Engineer: An aspartate stands out at this site, on a target loop just ahead of a helix. The target is a YkgJ family cysteine cluster protein from a Deltaproteobacteria bacterium, possibly a single domain of it.

Target sequence: MSLDEFDSREIRCPRLGGEVNFKYCRTSEPPFCHRIIVCWAERMDIGTFLAENFTPEEIRSGLEKKSGDKLSQLLNIAAKSKS

Starting minibinder, 83 residues: SPEREQAKIERIKAIMRRMVENFVKRNKHPSKKQRRKFMEILDLIAQQLMGDEPSEEMERELKEHKEELADELDRKVREARAQ

Structure prediction before any mutation:
Amino acid sequence: MSLDEFDSREIRCPRLGGEVNFKYCRTSEPPFCHRIIVCWAERMDIGTFLAENFTPEEIRSGLEKKSGDKLSQLLNIAAKSKS
Amino acid sequence: SPEREQAKIERIKAIMRRMVENFVKRNKHPSKKQRRKFMEILDLIAQQLMGDEPSEEMERELKEHKEELADELDRKVREARAQ
């Protein structure tokens, strides 16, 4: 499977509330959207796609890490916005 | 509910089995490194599908299923090499 083979496939993204394509899902967060498996597992062989295009370390990193709790994220954003 | 949990377990098992079947179709003579990488990714995908706080039963069921799929993978590779 090449990296861009499925880019035109569409789903409804629950986070954005509208249709997105697979290209968005594989590029919206490094190395891909952390929800990519949950959203795509029943629509394509997402496991093979990830195995052929990413290392186990990249996959683990992409699936595990999100910002801390929402309050911590908001505080970090506010801190960056103020001088 | 027990029925929803069991249905979730069965859905994850089906996804995992499909991944193994596709790997065998795409890789008639996988190297040891390819096999190890695939099984590591299979485990990561199962963990993602289980979610944040899986029950002990779900963890046990899916670990056992992963071991069964690893044995099945090895058998299918051995059969393919014999042809």
């Amino acid at each position: 499977m090449s990296l861009d083979e499925f880019d035109s496939r569409e789903i409804r993204c629950p986070r954005l509330g509208g249709e997105v394509n697979f290209k968005y899902c594989r590029t919206s967060e490094p190395p891909f959207c952390h929800r990519i498996i949950v959203c795509w597992a029943e629509r394509m062989d997402i496991g093979t796609f990830l195995a052929e295009n990413f290392t186990p370390e990249e996959i683990r990193s992409g699936l595990e890490k999100k910002s801390g709790d929402k309050l911590s994220q908001l505080l970090n954003i506010a801190a960056k916005s103020k001088s | 509910s027990p029925e929803r949990e069991q249905a979730k377990i069965e859905r994850i098992k089906a996804i995992m089995r499909r991944m193994v079947e596709n790997f065998v179709k795409r890789n008639k003579h996988p190297s040891k490194k390819q096999r190890r990488k695939f099984m590591e990714i299979l485990d990561l995908i199962a963990q993602q599908l289980m979610g944040d706080e899986p029950s002990e039963e779900m963890e046990r069921e899916l670990k056992e299923h992963k071991e069964e799929l690893a044995d099945e993978l090895d058998r299918k590779v051995r059969e393919a090499r014999a042809q």

Analyst: That aspartate is the target's D45, and the binder meets the site with its first two helices. Every structure and outcome here is computed, with no experimental confirmation.

Engineer: What does L44D do, in the binder's second helix?

Analyst: It is predicted to weaken binding greatly. L44 rests against target I59 and R60, whereas the mutant cannot be placed reliably. Despite the nearby arginine, a short, charged side chain probably makes a poor cover for this greasy patch.

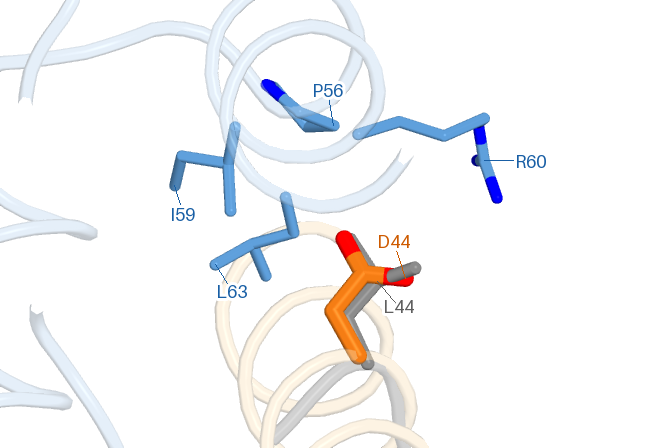
L44D overlaid on the earlier pose near target I59 and R60, with the old side chain gray, the new one orange and target residues blue. Throughout, dashed lines are the polar contacts of just the one model drawn; the text counts only contacts that most of the models share.

Engineer: And R11Q, in the first helix?

Analyst: Predicted affinity falls. Glutamine still touches target E42, but a hydrogen bond replaces the salt bridge, suggesting that the charge matters. Elsewhere, binder Q48 gains a bond to the backbone of target H34, while binder K37 loses one to target F54.

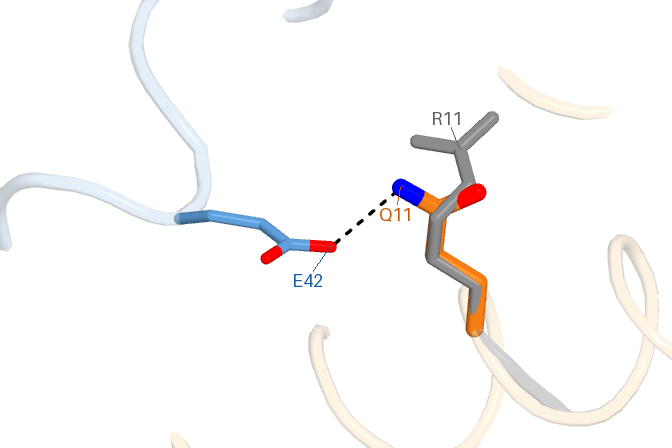
R11Q beside target E42, with the old binder overlaid on the new pose.

Engineer: What about R26Y, further along that helix?

Analyst: It is predicted to be strongly deleterious. R26 forms a salt bridge with target E52, which neutral tyrosine cannot reproduce. The mutant's pose is uncertain, so the lost charge pair is only the likely cause.

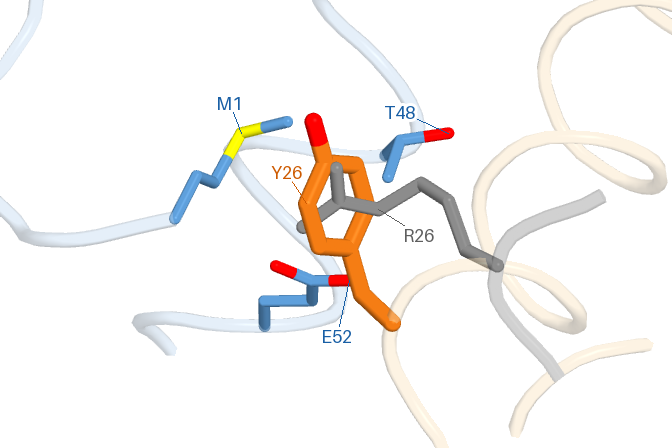
R26Y with target M1, T48 and E52.

Engineer: How does Q48F fare, in the second helix?

Analyst: It is expected to reduce affinity. Glutamine lies against target I37 and L63, but the ring only grazes H34, V38 and L63, and binder K37 loses its bond to target F54. The rigid ring seems to fit less well.

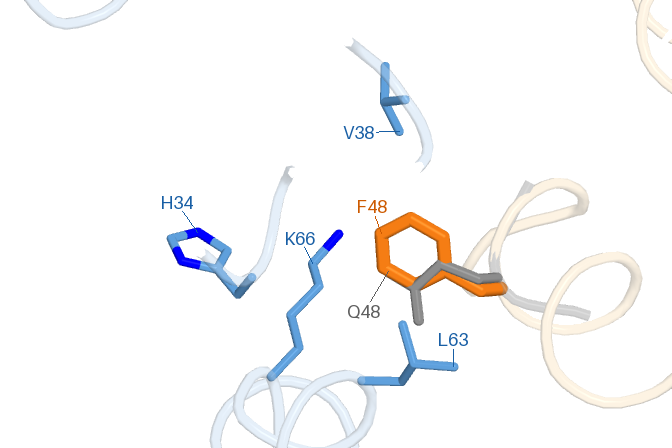
Q48F near target H34, V38 and L63, with the old binder overlaid on the new pose.

Engineer: What happens with I15K, in the first helix?

Analyst: The mutant is predicted to bind more weakly. I15 only brushes target A41 and E42, and lysine leaves no dependable pose. A positive charge near E42 sounds attractive, and these sparse contacts do not explain the loss.

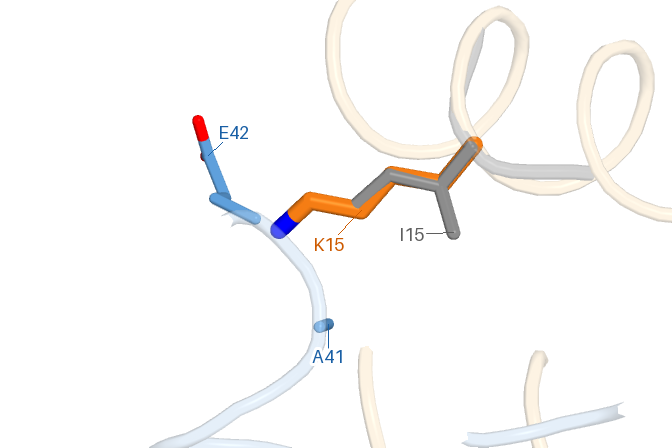
I15K overlaid on the earlier pose beside target A41 and E42.

Engineer: And K37M, in the second helix?

Analyst: It is predicted to weaken binding. Lysine leans on target A51 and P56 and donates hydrogen bonds to the backbone of A51 and F54, where a helix ends. Methionine has similar length but no amino group, a plausible cause, though its placement is unresolved.

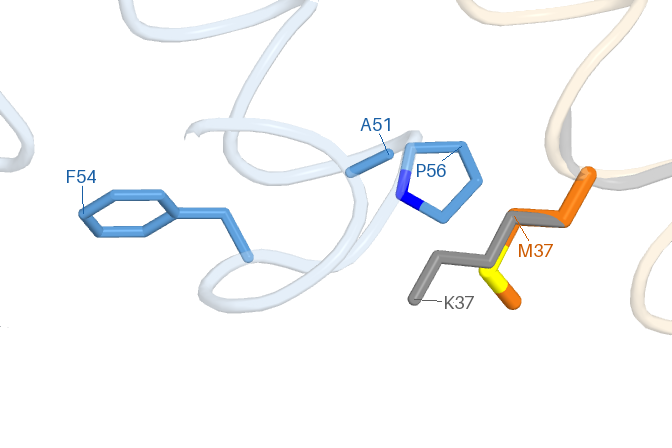
K37M overlaid on the earlier pose near target A51, F54 and P56.

Engineer: What about K37F at the same position?

Analyst: Predicted affinity drops. The ring settles against target P56 and I59 but makes neither backbone bond. Hydrophobic contact apparently cannot compensate for them.

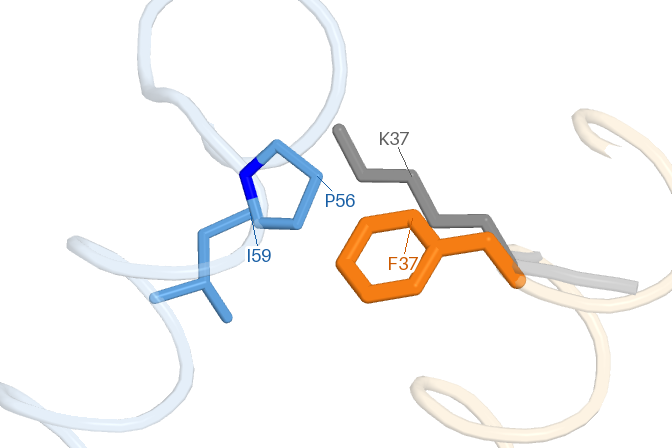
K37F near target P56 and I59, with the old binder overlaid on the new pose.

Engineer: What does L44M do?

Analyst: It is expected to enhance affinity, and becomes the baseline. Methionine keeps leucine's contacts with target I59 and R60 and adds P56, while binder L49 picks up target A41. A longer, flexible, nonpolar chain probably covers this patch better than leucine or aspartate.

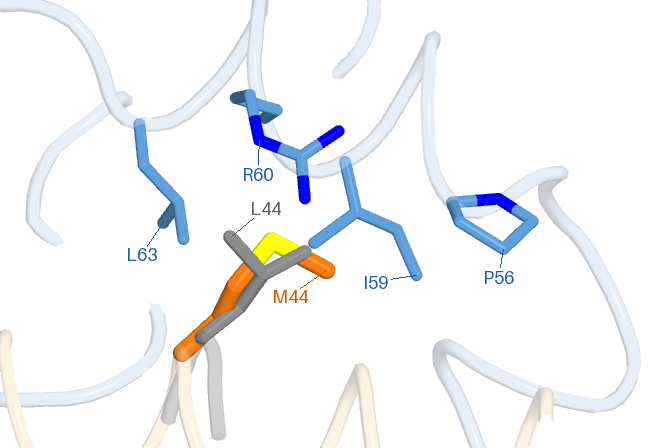
L44M with target P56, I59, R60 and L63.

Engineer: On that baseline, what about N22R in the first helix?

Analyst: It is predicted to weaken binding sharply. N22 sits against target D45 and hydrogen bonds to it. Arginine offers a complementary charge, yet gives no trustworthy pose, so perhaps the spot needs a compact side chain.

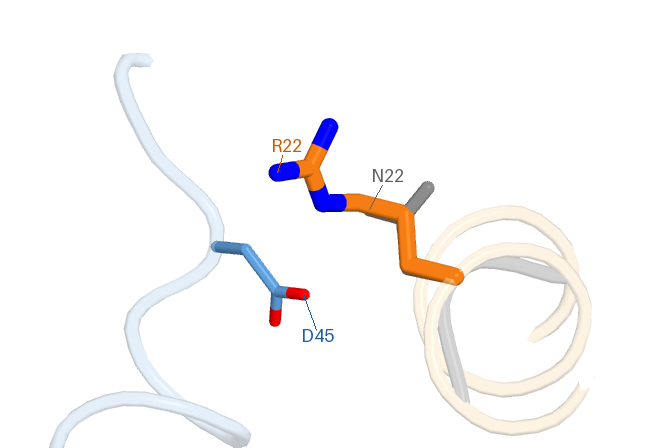
N22R overlaid on the earlier pose beside target D45.

Engineer: And I45F, in the second helix?

Analyst: It is predicted to be deleterious. Isoleucine touches target I37, and the ring extends this to I46, G47 and L50. However, binder K37, M44 and L49 lose contact with target A51, P56 and A41, respectively. The extra bulk may unseat its neighbours.

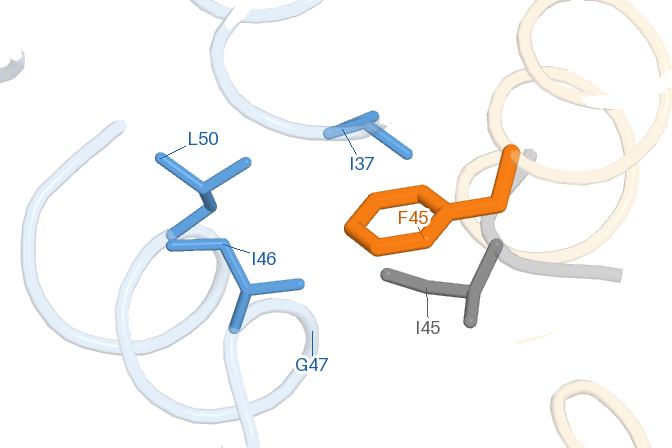
I45F with target I37, I46, G47 and L50.

Engineer: How does F23W fare, in the first helix?

Analyst: Predicted affinity rises, and the baseline now carries L44M+F23W. Phenylalanine has no lasting target contact, whereas the larger indole reaches target T48. Binder R18 also bonds to the backbone of target A41, binder M19 meets that alanine, and binder F38 meets target G47. The benefit may come from this wider settling.

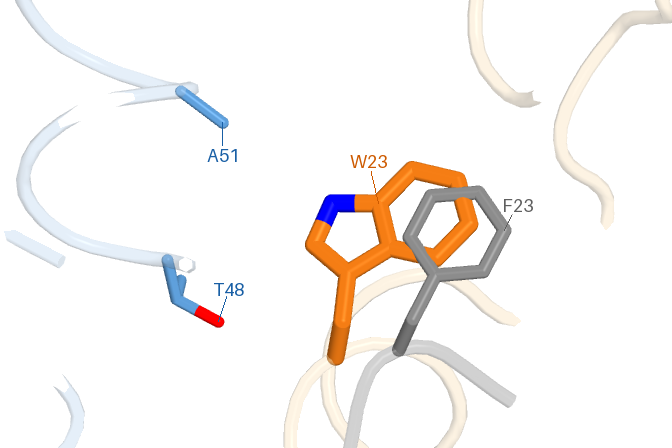
F23W with target T48 and A51.

Engineer: What about K37D?

Analyst: It is expected to reduce affinity. Aspartate keeps only the contact with target P56, and several contacts shift elsewhere, including the loss of binder F38 against target G47. Like methionine and phenylalanine, it cannot donate lysine's bonds to backbone carbonyls, which may explain all three results.

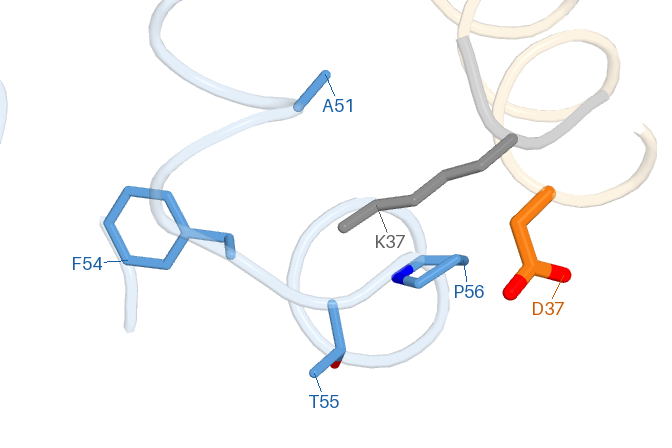
K37D with target A51, F54, T55 and P56.

Engineer: And N22D?

Analyst: The mutant is predicted to bind far more weakly, and its position on the target is uncertain. In this baseline N22 simply rests against target D45, so aspartate would presumably bring like charges together. Taken with arginine, this suggests a preference for a small, neutral side chain.

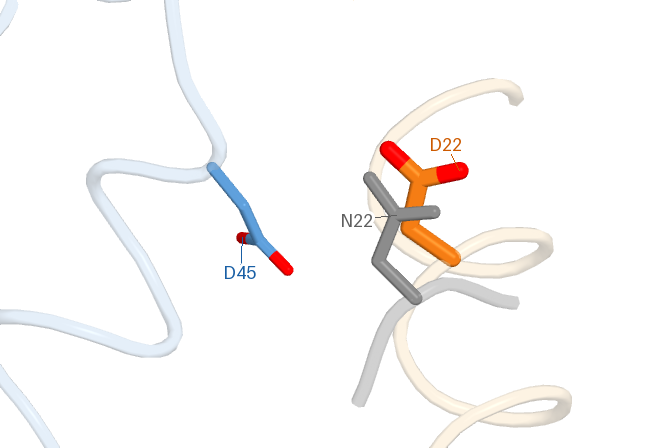
N22D beside target D45.

Engineer: What does I45M do?

Analyst: It is predicted to weaken binding. Methionine still touches target I37, but binder F38 and E40 lose target G47 and P56. Binder M19 shifts from target A41 to G47, and binder N22 regains its bond to target D45. As with phenylalanine, the surroundings rearrange, hinting that isoleucine's compact, branched shape seats the helix best.

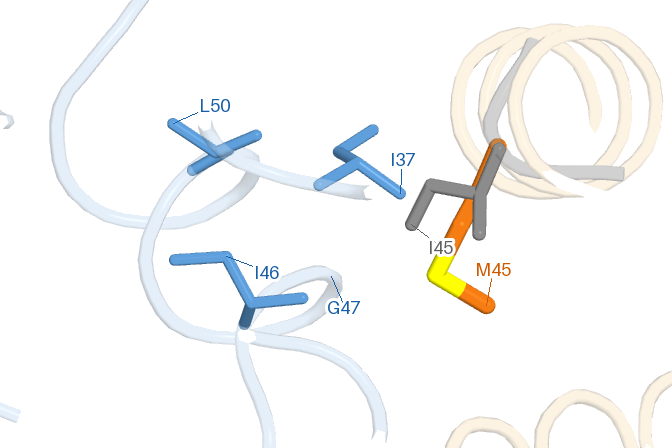
I45M with target I37, I46, G47 and L50.

Engineer: What about M19Q, in the first helix?

Analyst: It is predicted to strengthen binding, and joins the baseline. Methionine merely touches target A41. Glutamine lies against target D45 and hydrogen bonds to the backbone of target A41, M44, I46 and G47. Its amide both donates and accepts, which likely suits the exposed backbone where this loop enters a helix.

Binder N22 also bonds to target D45 again, and binder M44 reaches target L63. These gains seem to outweigh losing binder R18's bond to target A41 and binder L49's contact with target I37.

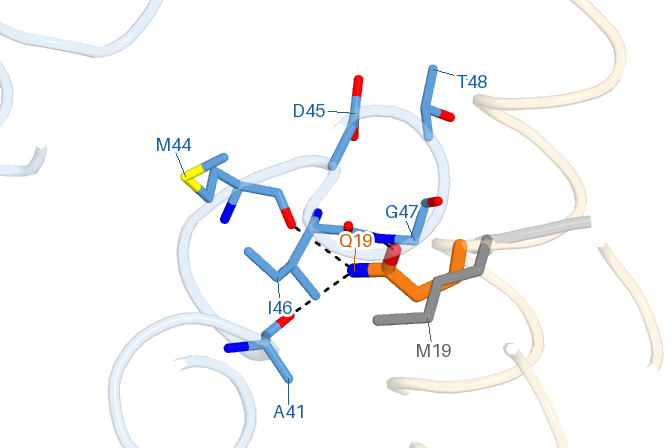
M19Q with target A41, M44, D45, I46 and G47.

Engineer: And W23E?

Analyst: It is predicted to be neutral, so tryptophan stays. Glutamate trades the ring's contact with target T48 for a hydrogen bond to it. Threonine has both a methyl and a hydroxyl, so either partner may serve, whereas the original phenylalanine does not engage it steadily.

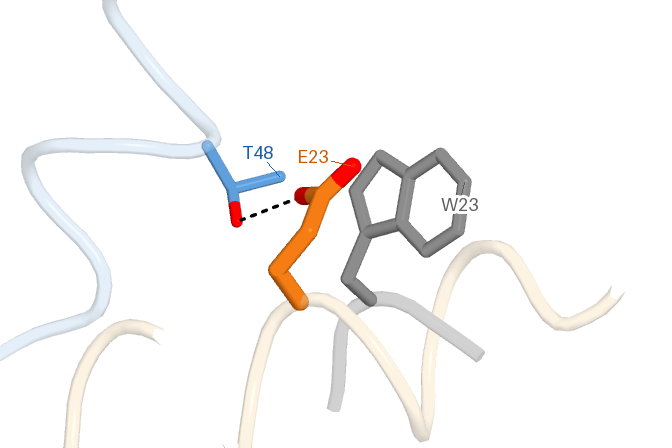
W23E beside target T48.

Engineer: How does D43E fare, in the second helix?

Analyst: Predicted affinity is essentially unchanged, and the baseline keeps aspartate. Neither side chain holds a contact with the target, and the charge is the same. Binder R18 gains a bond to the backbone of target E42, with no evident benefit.

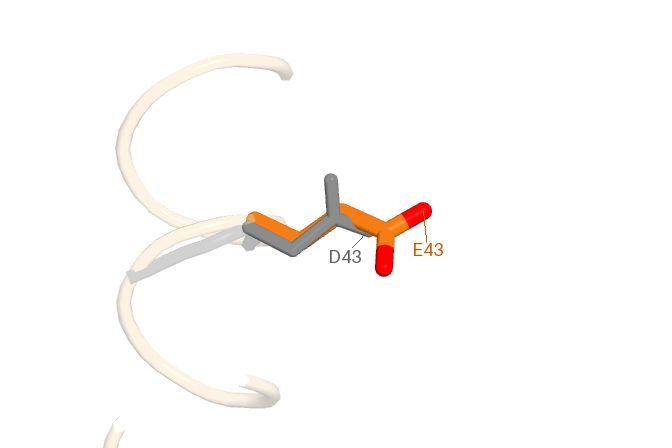
D43E, with no target residue near enough to draw.

Engineer: What happens with Q48L?

Analyst: It is expected to reduce affinity greatly. Leucine keeps target L63 but loses I37. Binder E40 and M44 both lose target P56, and binder L49 loses target A41. As with phenylalanine, a more hydrophobic residue fits worse, perhaps because glutamine's slender chain spans the two target residues while its tip tolerates water.

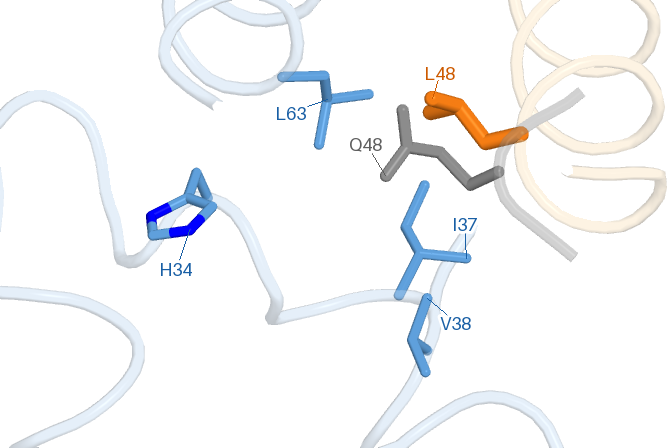
Q48L with target H34, I37, V38 and L63.

Engineer: Which design comes out best overall?

Analyst: The one carrying M19Q+F23W+L44M. It is predicted to bind far more tightly than the starting design, with a confidently modelled interface.

Its sequence is: SPEREQAKIERIKAIMRRQVENWVKRNKHPSKKQRRKFMEILDMIAQQLMGDEPSEEMERELKEHKEELADELDRKVREARAQ

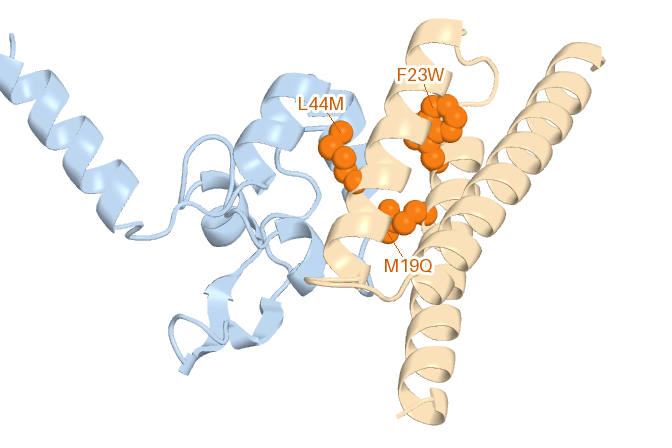
The final complex, with the target pale blue, the binder pale orange and the side chains that differ from the start as orange spheres.

Engineer: So what does this target want from a binder?

Analyst: On the first helix, the predictions favor neutral amides around target D45: Q19 for the surrounding backbone and N22 for the aspartate itself. They favor arginines on either side, with binder R11 pairing with target E42 and binder R26 with target E5 and E52. Binder position 23 accepts tryptophan or glutamate against target T48.

On the second helix, they favor K37 as a donor to the backbone of target A51 and F54, and flexible, nonpolar M44 across target P56, I59, R60 and L63. Compact I45 and slender Q48 suit target I37. Binder I41 adds hydrophobic contact, and binder E40 and D52 form salt bridges with target R60 and K65, though no mutation probes those three.

The predictions argue against removing the positive charge at binder positions 11, 26 or 37, introducing lysine at 15, either charge at 22 or aspartate at 44, and placing a larger residue at 45 or a greasier one at 48.